Side-chain changes in a nanobody designed against a DUF1033 family protein

The starting design was a 126-residue nanobody (VHH), modelled with all three CDR loops against its target, a DUF1033 family protein from Sporosarcina.

Target sequence, possibly one domain of the protein: MYEVIYMKADYEPWWMFEGWEEMVRLRQSFEELEEAIAFANSIMDEMRGCFSKEKTRKEAFTAFWNPGESTYCDGCDDDMQLYHGVFMLHDKKPFCFVKEK

Starting nanobody: EVQLVESGGGLVQPGGSLRLSCAASGRSSSIIGMAWYRQAPGKGRELVAGIITQDYTAYADSVKGRFTISRDNAKNTLYLQMNSLRPEDTAVYYCAAGSYLGHYESLRREESYDYWGQGTLVTVSS

Predicted starting complex, target first:
């Protein structure tokens, strides 16, 4: 089972710090990988219309952000950059989807 | 934090068309799903259409094939193209936005939407 995750946090999605599940805004399940990829790509295309910055790690995690969109961190006594993250899980583990020939 | 303002309502004859707009402002970058709802006099509020992306939408059966929802993320604007209008489409139309959906089918749940506009009146009458 494949799941597409959209999350919003004050860190990039590839860190997956403890508690990351609480930052999830959308989590959609698919039986077929091709369907999951299509959904993830549709989400990321929408994000590219909204955010000026984008970075992908390990072909699994993509972060989108606008510099200056932030939230206050009480523990840091500072403002933290907000990131909009998209990634996929396969059987509850991060999935590096690669198109092979 | 997010303000939604509808426009484009009015009086139209049966078979006519209208295009509704909903401008989102404020912290709109946290919105993941948007929808149009409508409420006729003396009735409950009902889903008309919902959208996550252009490829992932939902429609009420009564409007399917006649209405098209779309979203322009660059302008933070939601649209509803309404064609082949009927008297039963007469209602106040509300724009709604949610920052959390959980699941795609949650587009159909009124509880998924945190922000609501004030509504725009559409009257279909001969």
């Amino acid at each position: 089972m494949y799941e597409v995750i959209y999350m919003k946090a004050d860190y990039e999605p590839w860190w997956m710090f403890e508690g990351w599940e609480e930052m999830v805004r959308l989590r959609q399940s698919f039986e077929e990988l091709e369907e999951a990829i299509a959904f993830a790509n549709s989400i990321m295309d929408e994000m590219r219309g909204c955010f000026s910055k984008e970075k992908t790690r390990k072909e699994a995690f993509t972060a989108f952000w606008n510099p200056g969109e932030s939230t206050y961190c009480d523990g840091c006594d500072d403002d933290m950059q907000l990131y909009h993250g998209v990634f996929m899980l396969h059987d509850k583990k991060p999935f590096c989807f690669v198109k092979e020939k | 934090e997010v303000q939604l303002v509808e426009s484009g309502g009015g009086l139209v004859q049966p078979g006519g068309s209208l295009r509704l707009s909903c401008a989102a402002s404020g912290r709109s970058s946290s919105i993941i799903g948007m929808a149009w709802y409508r409420q006729a006099p003396g009735k409950g509020r009902e889903l008309v259409a919902g959208i996550i992306t252009q490829d992932y939408t939902a429609y009420a059966d009564s409007v399917k094939g006649r209405f098209t929802i779309s979203r322009d993320n660059a302008k933070n604007t939601l649209y509803l193209q309404m064609n082949s209008l009927r008297p039963e489409d007469t209602a106040v139309y509300y724009c709604a936005a949610g920052s959390y959906l959980g699941h795609y089918e949650s587009l159909r749940r009124e509880e998924s939407y945190d922000y609501w506009g004030q509504g725009t009146l559409v009257t279909v009458s001969s």

All structures and binding changes here were computed, not measured. Residues are numbered sequentially along each chain, without an antibody numbering scheme.

In CDR1, Ser29 met target Phe51 and Glu69, while Ile32 rested on target Tyr6 and Leu26. Thr53, Asp55 and Tyr56 of CDR2, with framework Asn73, lay along the target's helical surface from Phe39 to Cys50. CDR3 followed the target strand from Arg25 to Gln28, largely through backbone hydrogen bonds. Each round made one nanobody mutation in the running best, initially this design.

1. Serine 99 to tryptophan changed a CDR3 residue whose backbone hydrogen-bonded to target Arg25. As a variant of the running best, it was a weaker predicted binder and was dropped. No reliable pose emerged, so crowding by the large indole ring was only a possible explanation.

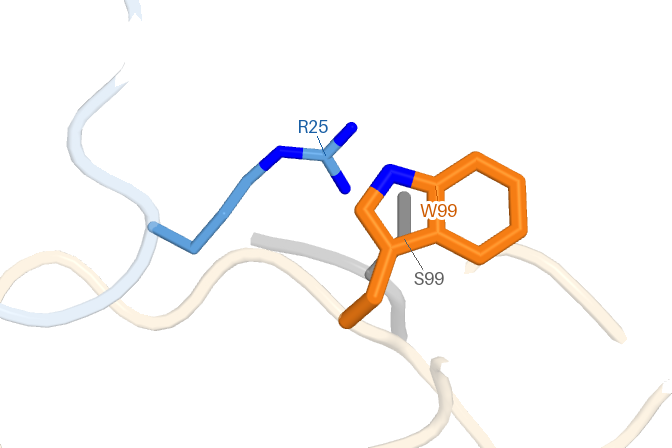
Serine 99 to tryptophan beside target Arg25, with the old side chain gray, the new one orange and target residues blue. These views use one predicted model apiece and draw its polar contacts as dashes; only those that persist from model to model count as bonds in the text.

2. Tyrosine 100 to leucine replaced a CDR3 ring lying against target Val24 and Arg25. Placed in the running best, it shifted computed binding unfavorably, and tyrosine stayed. The variant could not be positioned with confidence, which left no contacts to explain the result.

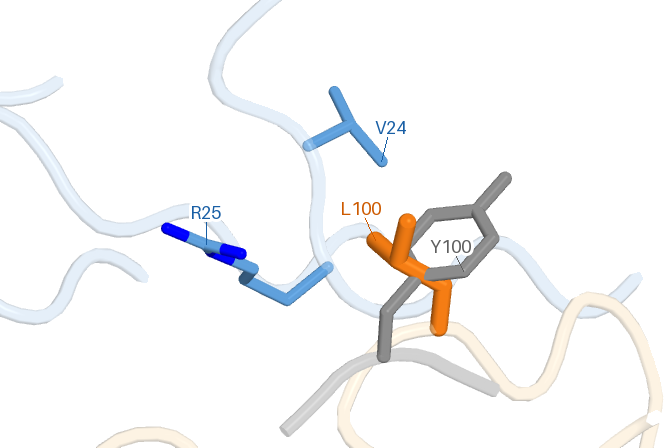
Tyrosine 100 to leucine, with target Val24 and Arg25.

3. Serine 30 to glycine removed a CDR1 side chain at a position that grazed target Lys8. Under this mutation, predicted binding was better, and Gly30 was carried forward. Its backbone now hydrogen-bonded to target Arg25. Glycine allows backbone angles that other residues disfavor, which may have let the loop settle against the target.

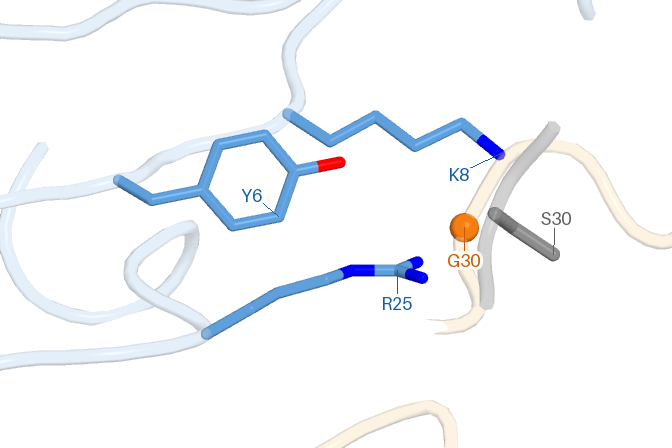
Serine 30 to glycine, with target Tyr6, Lys8 and Arg25.

4. Glycine 102 to alanine added a methyl group where CDR3 formed backbone-to-backbone hydrogen bonds with target Arg25 and Arg27. For this binder, modelled association was disfavored relative to the running best, so glycine remained. Ala102 only brushed target Arg27, and neighboring Leu101 lost its packing against target Leu26. The methyl probably held the two backbones apart.

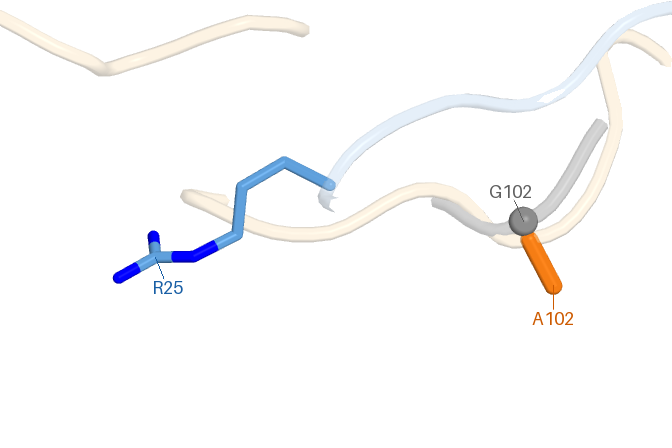
Glycine 102 to alanine, with target Arg25.

5. Tyrosine 56 to methionine altered a CDR2 residue that packed against target Phe39 and Ser42 and hydrogen-bonded to the Phe39 backbone. The variant was predicted to be a far weaker binder and was discarded. Its placement was uncertain, but flexible methionine has neither a flat ring nor a hydroxyl, and plausibly could not reproduce those interactions.

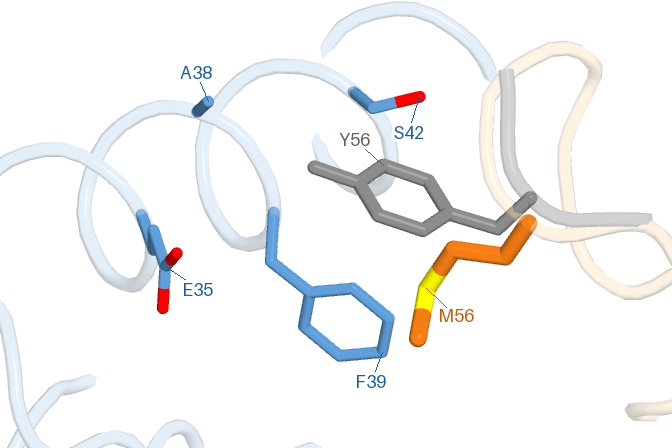
Tyrosine 56 to methionine, laid onto the earlier pose, with target Glu35, Ala38, Phe39 and Ser42.

6. Leucine 101 to tryptophan enlarged a CDR3 residue that rested on target Leu26 and paired with the backbone of target Arg25. It moved predicted binding in an unfavorable direction and was not kept. Trp101 made only glancing contacts from target Val24 to Arg27, and both it and Gly102 lacked the former backbone bonds to Arg25. The added bulk seemed to disturb the strand pairing.

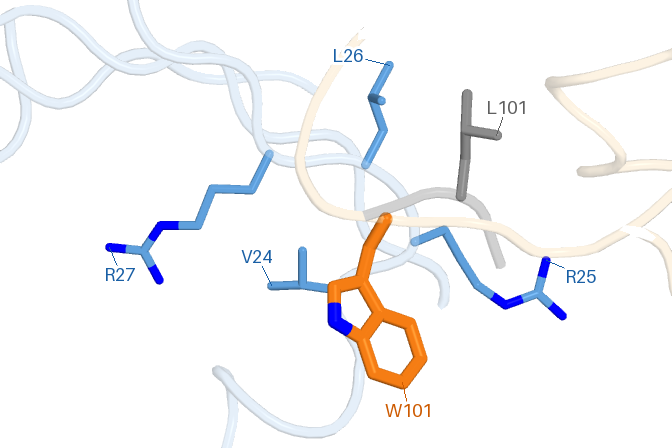
Leucine 101 to tryptophan, with target Val24, Arg25, Leu26 and Arg27.

7. Glycine 102 to valine returned to the CDR3 position paired with target Arg25 and Arg27. With this mutation, computed binding was worse, and glycine again stayed. Val102 lost both hydrogen bonds and merely skimmed target Arg27 and Gln28. Together with alanine, it suggested that this close approach left no room for a side chain.

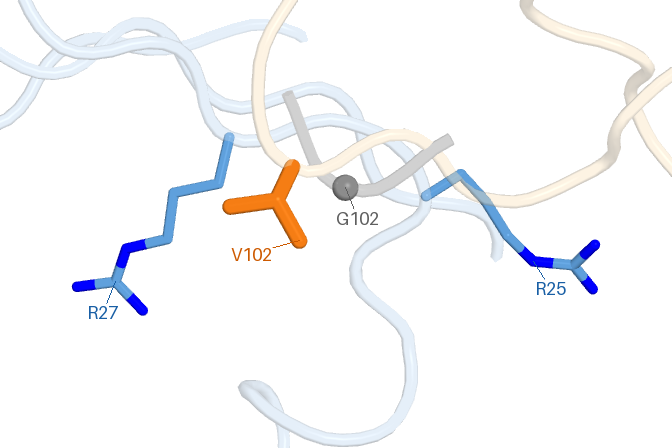
Glycine 102 to valine, with target Arg25 and Arg27.

8. Tyrosine 56 to lysine put a positive charge where the CDR2 ring met target Phe39 and Ser42. Predicted association was strongly disfavored relative to the running best, which stood unchanged. No dependable pose was found. As with methionine, a flexible chain was probably a poor substitute for the ring, and burying a charge may have added a cost.

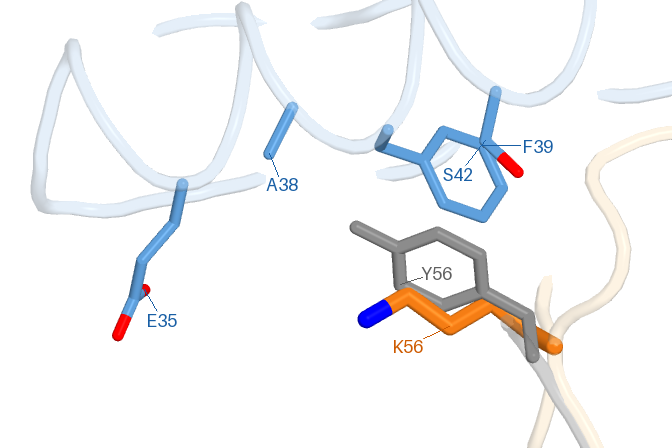
Tyrosine 56 to lysine, laid onto the earlier pose, with target Glu35, Ala38, Phe39 and Ser42.

9. Glutamine 54 to lysine changed a CDR2 residue in light contact with target Glu46. This variant was a stronger predicted binder and became the running best. Lys54 still touched Glu46 only lightly, so no new contact explained the gain. Attraction between opposite charges, which needs no tight packing, may have contributed.

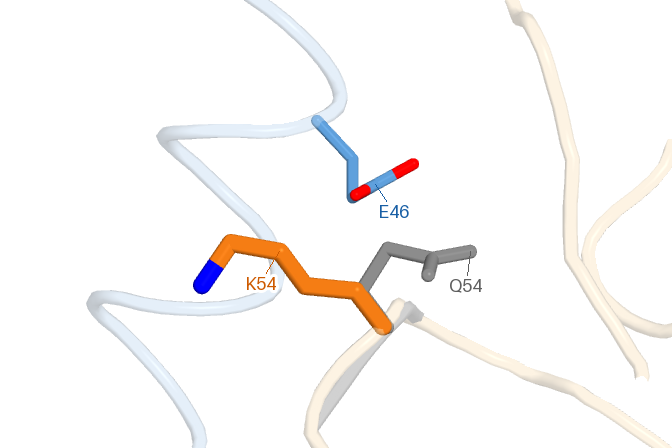
Glutamine 54 to lysine, with target Glu46.

10. Serine 29 to lysine replaced a CDR1 residue hydrogen-bonded to target Glu69. In the running best, it shifted modelled binding unfavorably and was set aside. Lys29 lost the bond and only grazed target Asn66, Glu69 and His84, although nanobody Tyr104 gained packing against target Gln28. A short polar group apparently suited this site better than a long cation, despite the nearby glutamate.

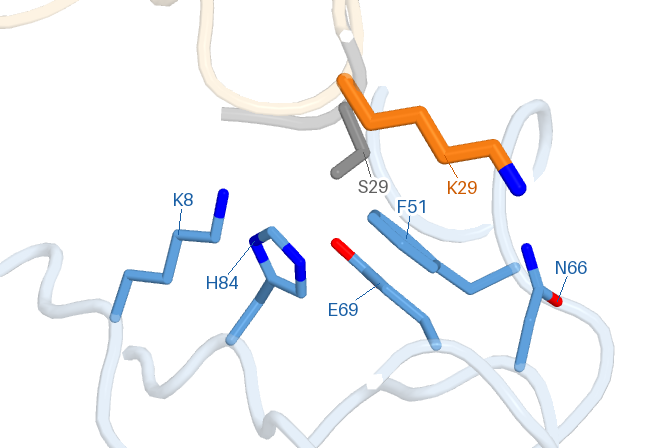
Serine 29 to lysine, with target Lys8, Phe51, Asn66, Glu69 and His84.

11. Serine 99 to threonine added a methyl to a CDR3 residue that by now scarcely touched target Arg25. Predicted binding was essentially unaffected, and serine was retained. Thr99 hydrogen-bonded to Arg25 through both backbone and side chain, while nanobody Tyr100 lost its packing against target Val24. These changes may have offset each other, with threonine small enough to fit where tryptophan apparently had not.

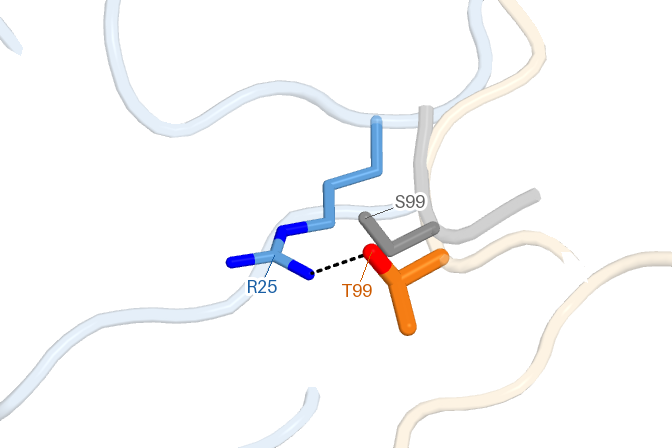
Serine 99 to threonine, with target Arg25.

12. Tyrosine 100 to leucine was tried again, now alongside Gly30 and Lys54, with the ring still against target Val24 and Arg25. Computed association was heavily disfavored relative to the running best, and the mutation was dropped. Leu100 held on to Arg25 but not Val24. Nanobody Leu101 lost its packing against target Leu26, while Tyr104 gained some against target Gln28. Leucine's branched, nonpolar shape may have shifted the loop along the strand.

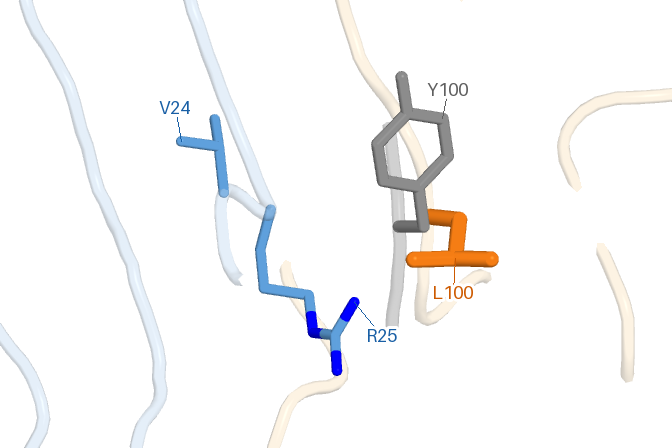
Tyrosine 100 to leucine, with target Val24 and Arg25.

13. Histidine 103 to asparagine changed a CDR3 residue that sat loosely beside target Leu26, Arg27 and Gln28. The variant was predicted to be a far stronger binder, and Asn103 was carried forward. Its own contacts remained slight, but nanobody Ser29 gained a hydrogen bond to target His84, and nanobody Ile52 packed against target Leu26. The smaller side chain perhaps let the other loops seat more closely.

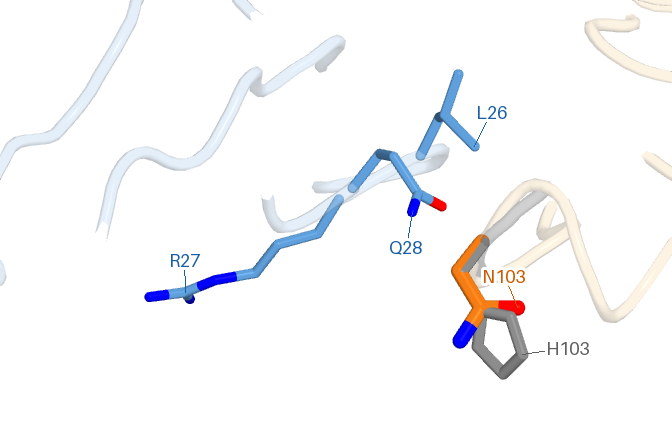
Histidine 103 to asparagine, with target Leu26, Arg27 and Gln28.

14. Tyrosine 100 to asparagine exchanged the CDR3 ring on target Val24 and Arg25 for a small amide. It left predicted binding about where it was, so tyrosine stayed. Asn100 packed against Arg25 alone. The nanobody's Gly30 backbone bond moved from target Arg25 to Tyr6, its Ser99 backbone bonded to Arg25, and its Ser29 lost the bond to target His84. Since asparagine also gave up the ring and Val24, those losses alone seemed unlikely to explain leucine's results, though the backgrounds differed.

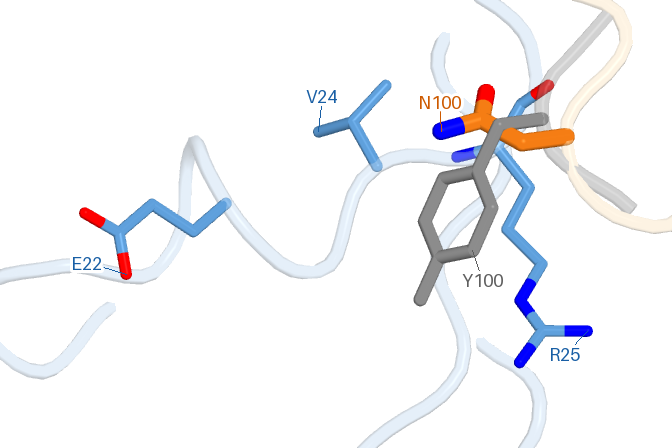
Tyrosine 100 to asparagine, with target Glu22, Val24 and Arg25.

15. Isoleucine 32 to lysine introduced a charge where CDR1 packed against target Tyr6 and Leu26. Under this mutation, modelled binding was far worse, and isoleucine was kept. The complex had no trustworthy pose. A likely reason was the cost of stripping water from a charged amine to place it on a hydrophobic patch.

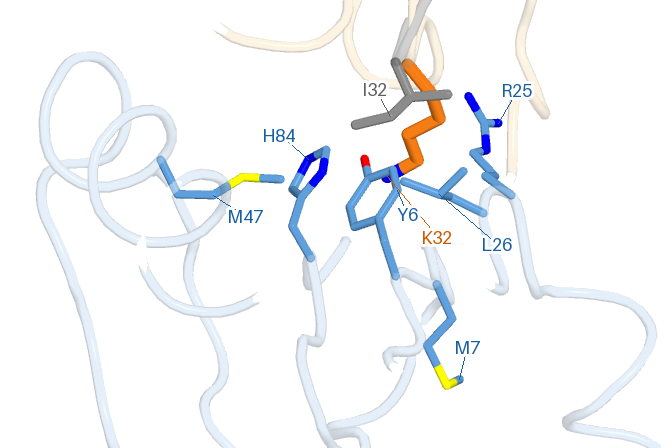
Isoleucine 32 to lysine, laid onto the earlier pose, with target Tyr6, Met7, Arg25, Leu26, Met47 and His84.

16. Tyrosine 56 to valine shortened the CDR2 residue that lay on target Phe39 and Ser42 and bonded to the Phe39 backbone. Predicted association was much less favorable than for the running best, and valine was rejected. Val56 kept only the Phe39 packing. Nanobody Ser29 also lost hydrogen bonds to target Lys8 and His84, while gaining contact with target Phe51. All three replacements at position 56 suggested a need for tyrosine's ring, its hydroxyl, or both.

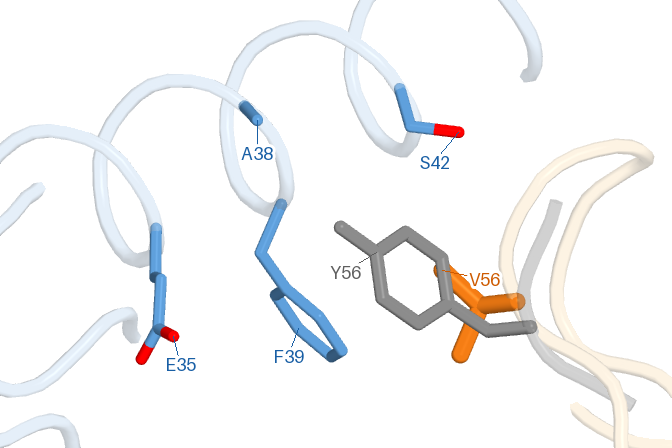
Tyrosine 56 to valine, with target Glu35, Ala38, Phe39 and Ser42.

The best design overall came from round 13 and combined serine 30 to glycine, glutamine 54 to lysine and histidine 103 to asparagine. Its interface was modelled with confidence, and its predicted binding was far better than that of the start.

Final nanobody: EVQLVESGGGLVQPGGSLRLSCAASGRSSGIIGMAWYRQAPGKGRELVAGIITKDYTAYADSVKGRFTISRDNAKNTLYLQMNSLRPEDTAVYYCAAGSYLGNYESLRREESYDYWGQGTLVTVSS

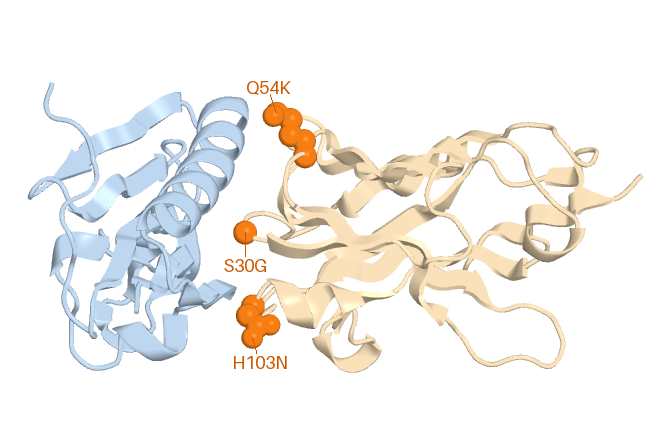
The whole final complex, with the target pale blue, the nanobody pale orange and side chains that differ from the start as orange spheres.

Against this target, the predictions favored a binder that held three areas. On the helical surface, they favored Tyr56 against target Phe39 and Ser42, supported by hydrogen bonds from Thr53, Asp55 and Asn73, which were never varied, and by a positive Lys54 near target Glu46. Around CDR1, they favored hydrophobic Ile32 on target Tyr6 and Leu26, small polar Ser29 by target Glu69 and His84, and flexible Gly30. Along the target strand from Arg25 to Gln28, they favored close backbone pairing through Leu101 and Gly102, with compact Asn103 alongside. Nanobody position 99 accepted serine or threonine, and position 100 accepted tyrosine or asparagine.

The predictions argued against replacing the nanobody's Tyr56, placing lysine at 29 or 32, using tryptophan at 99 or 101, putting leucine at 100, or adding even a small side chain at 102.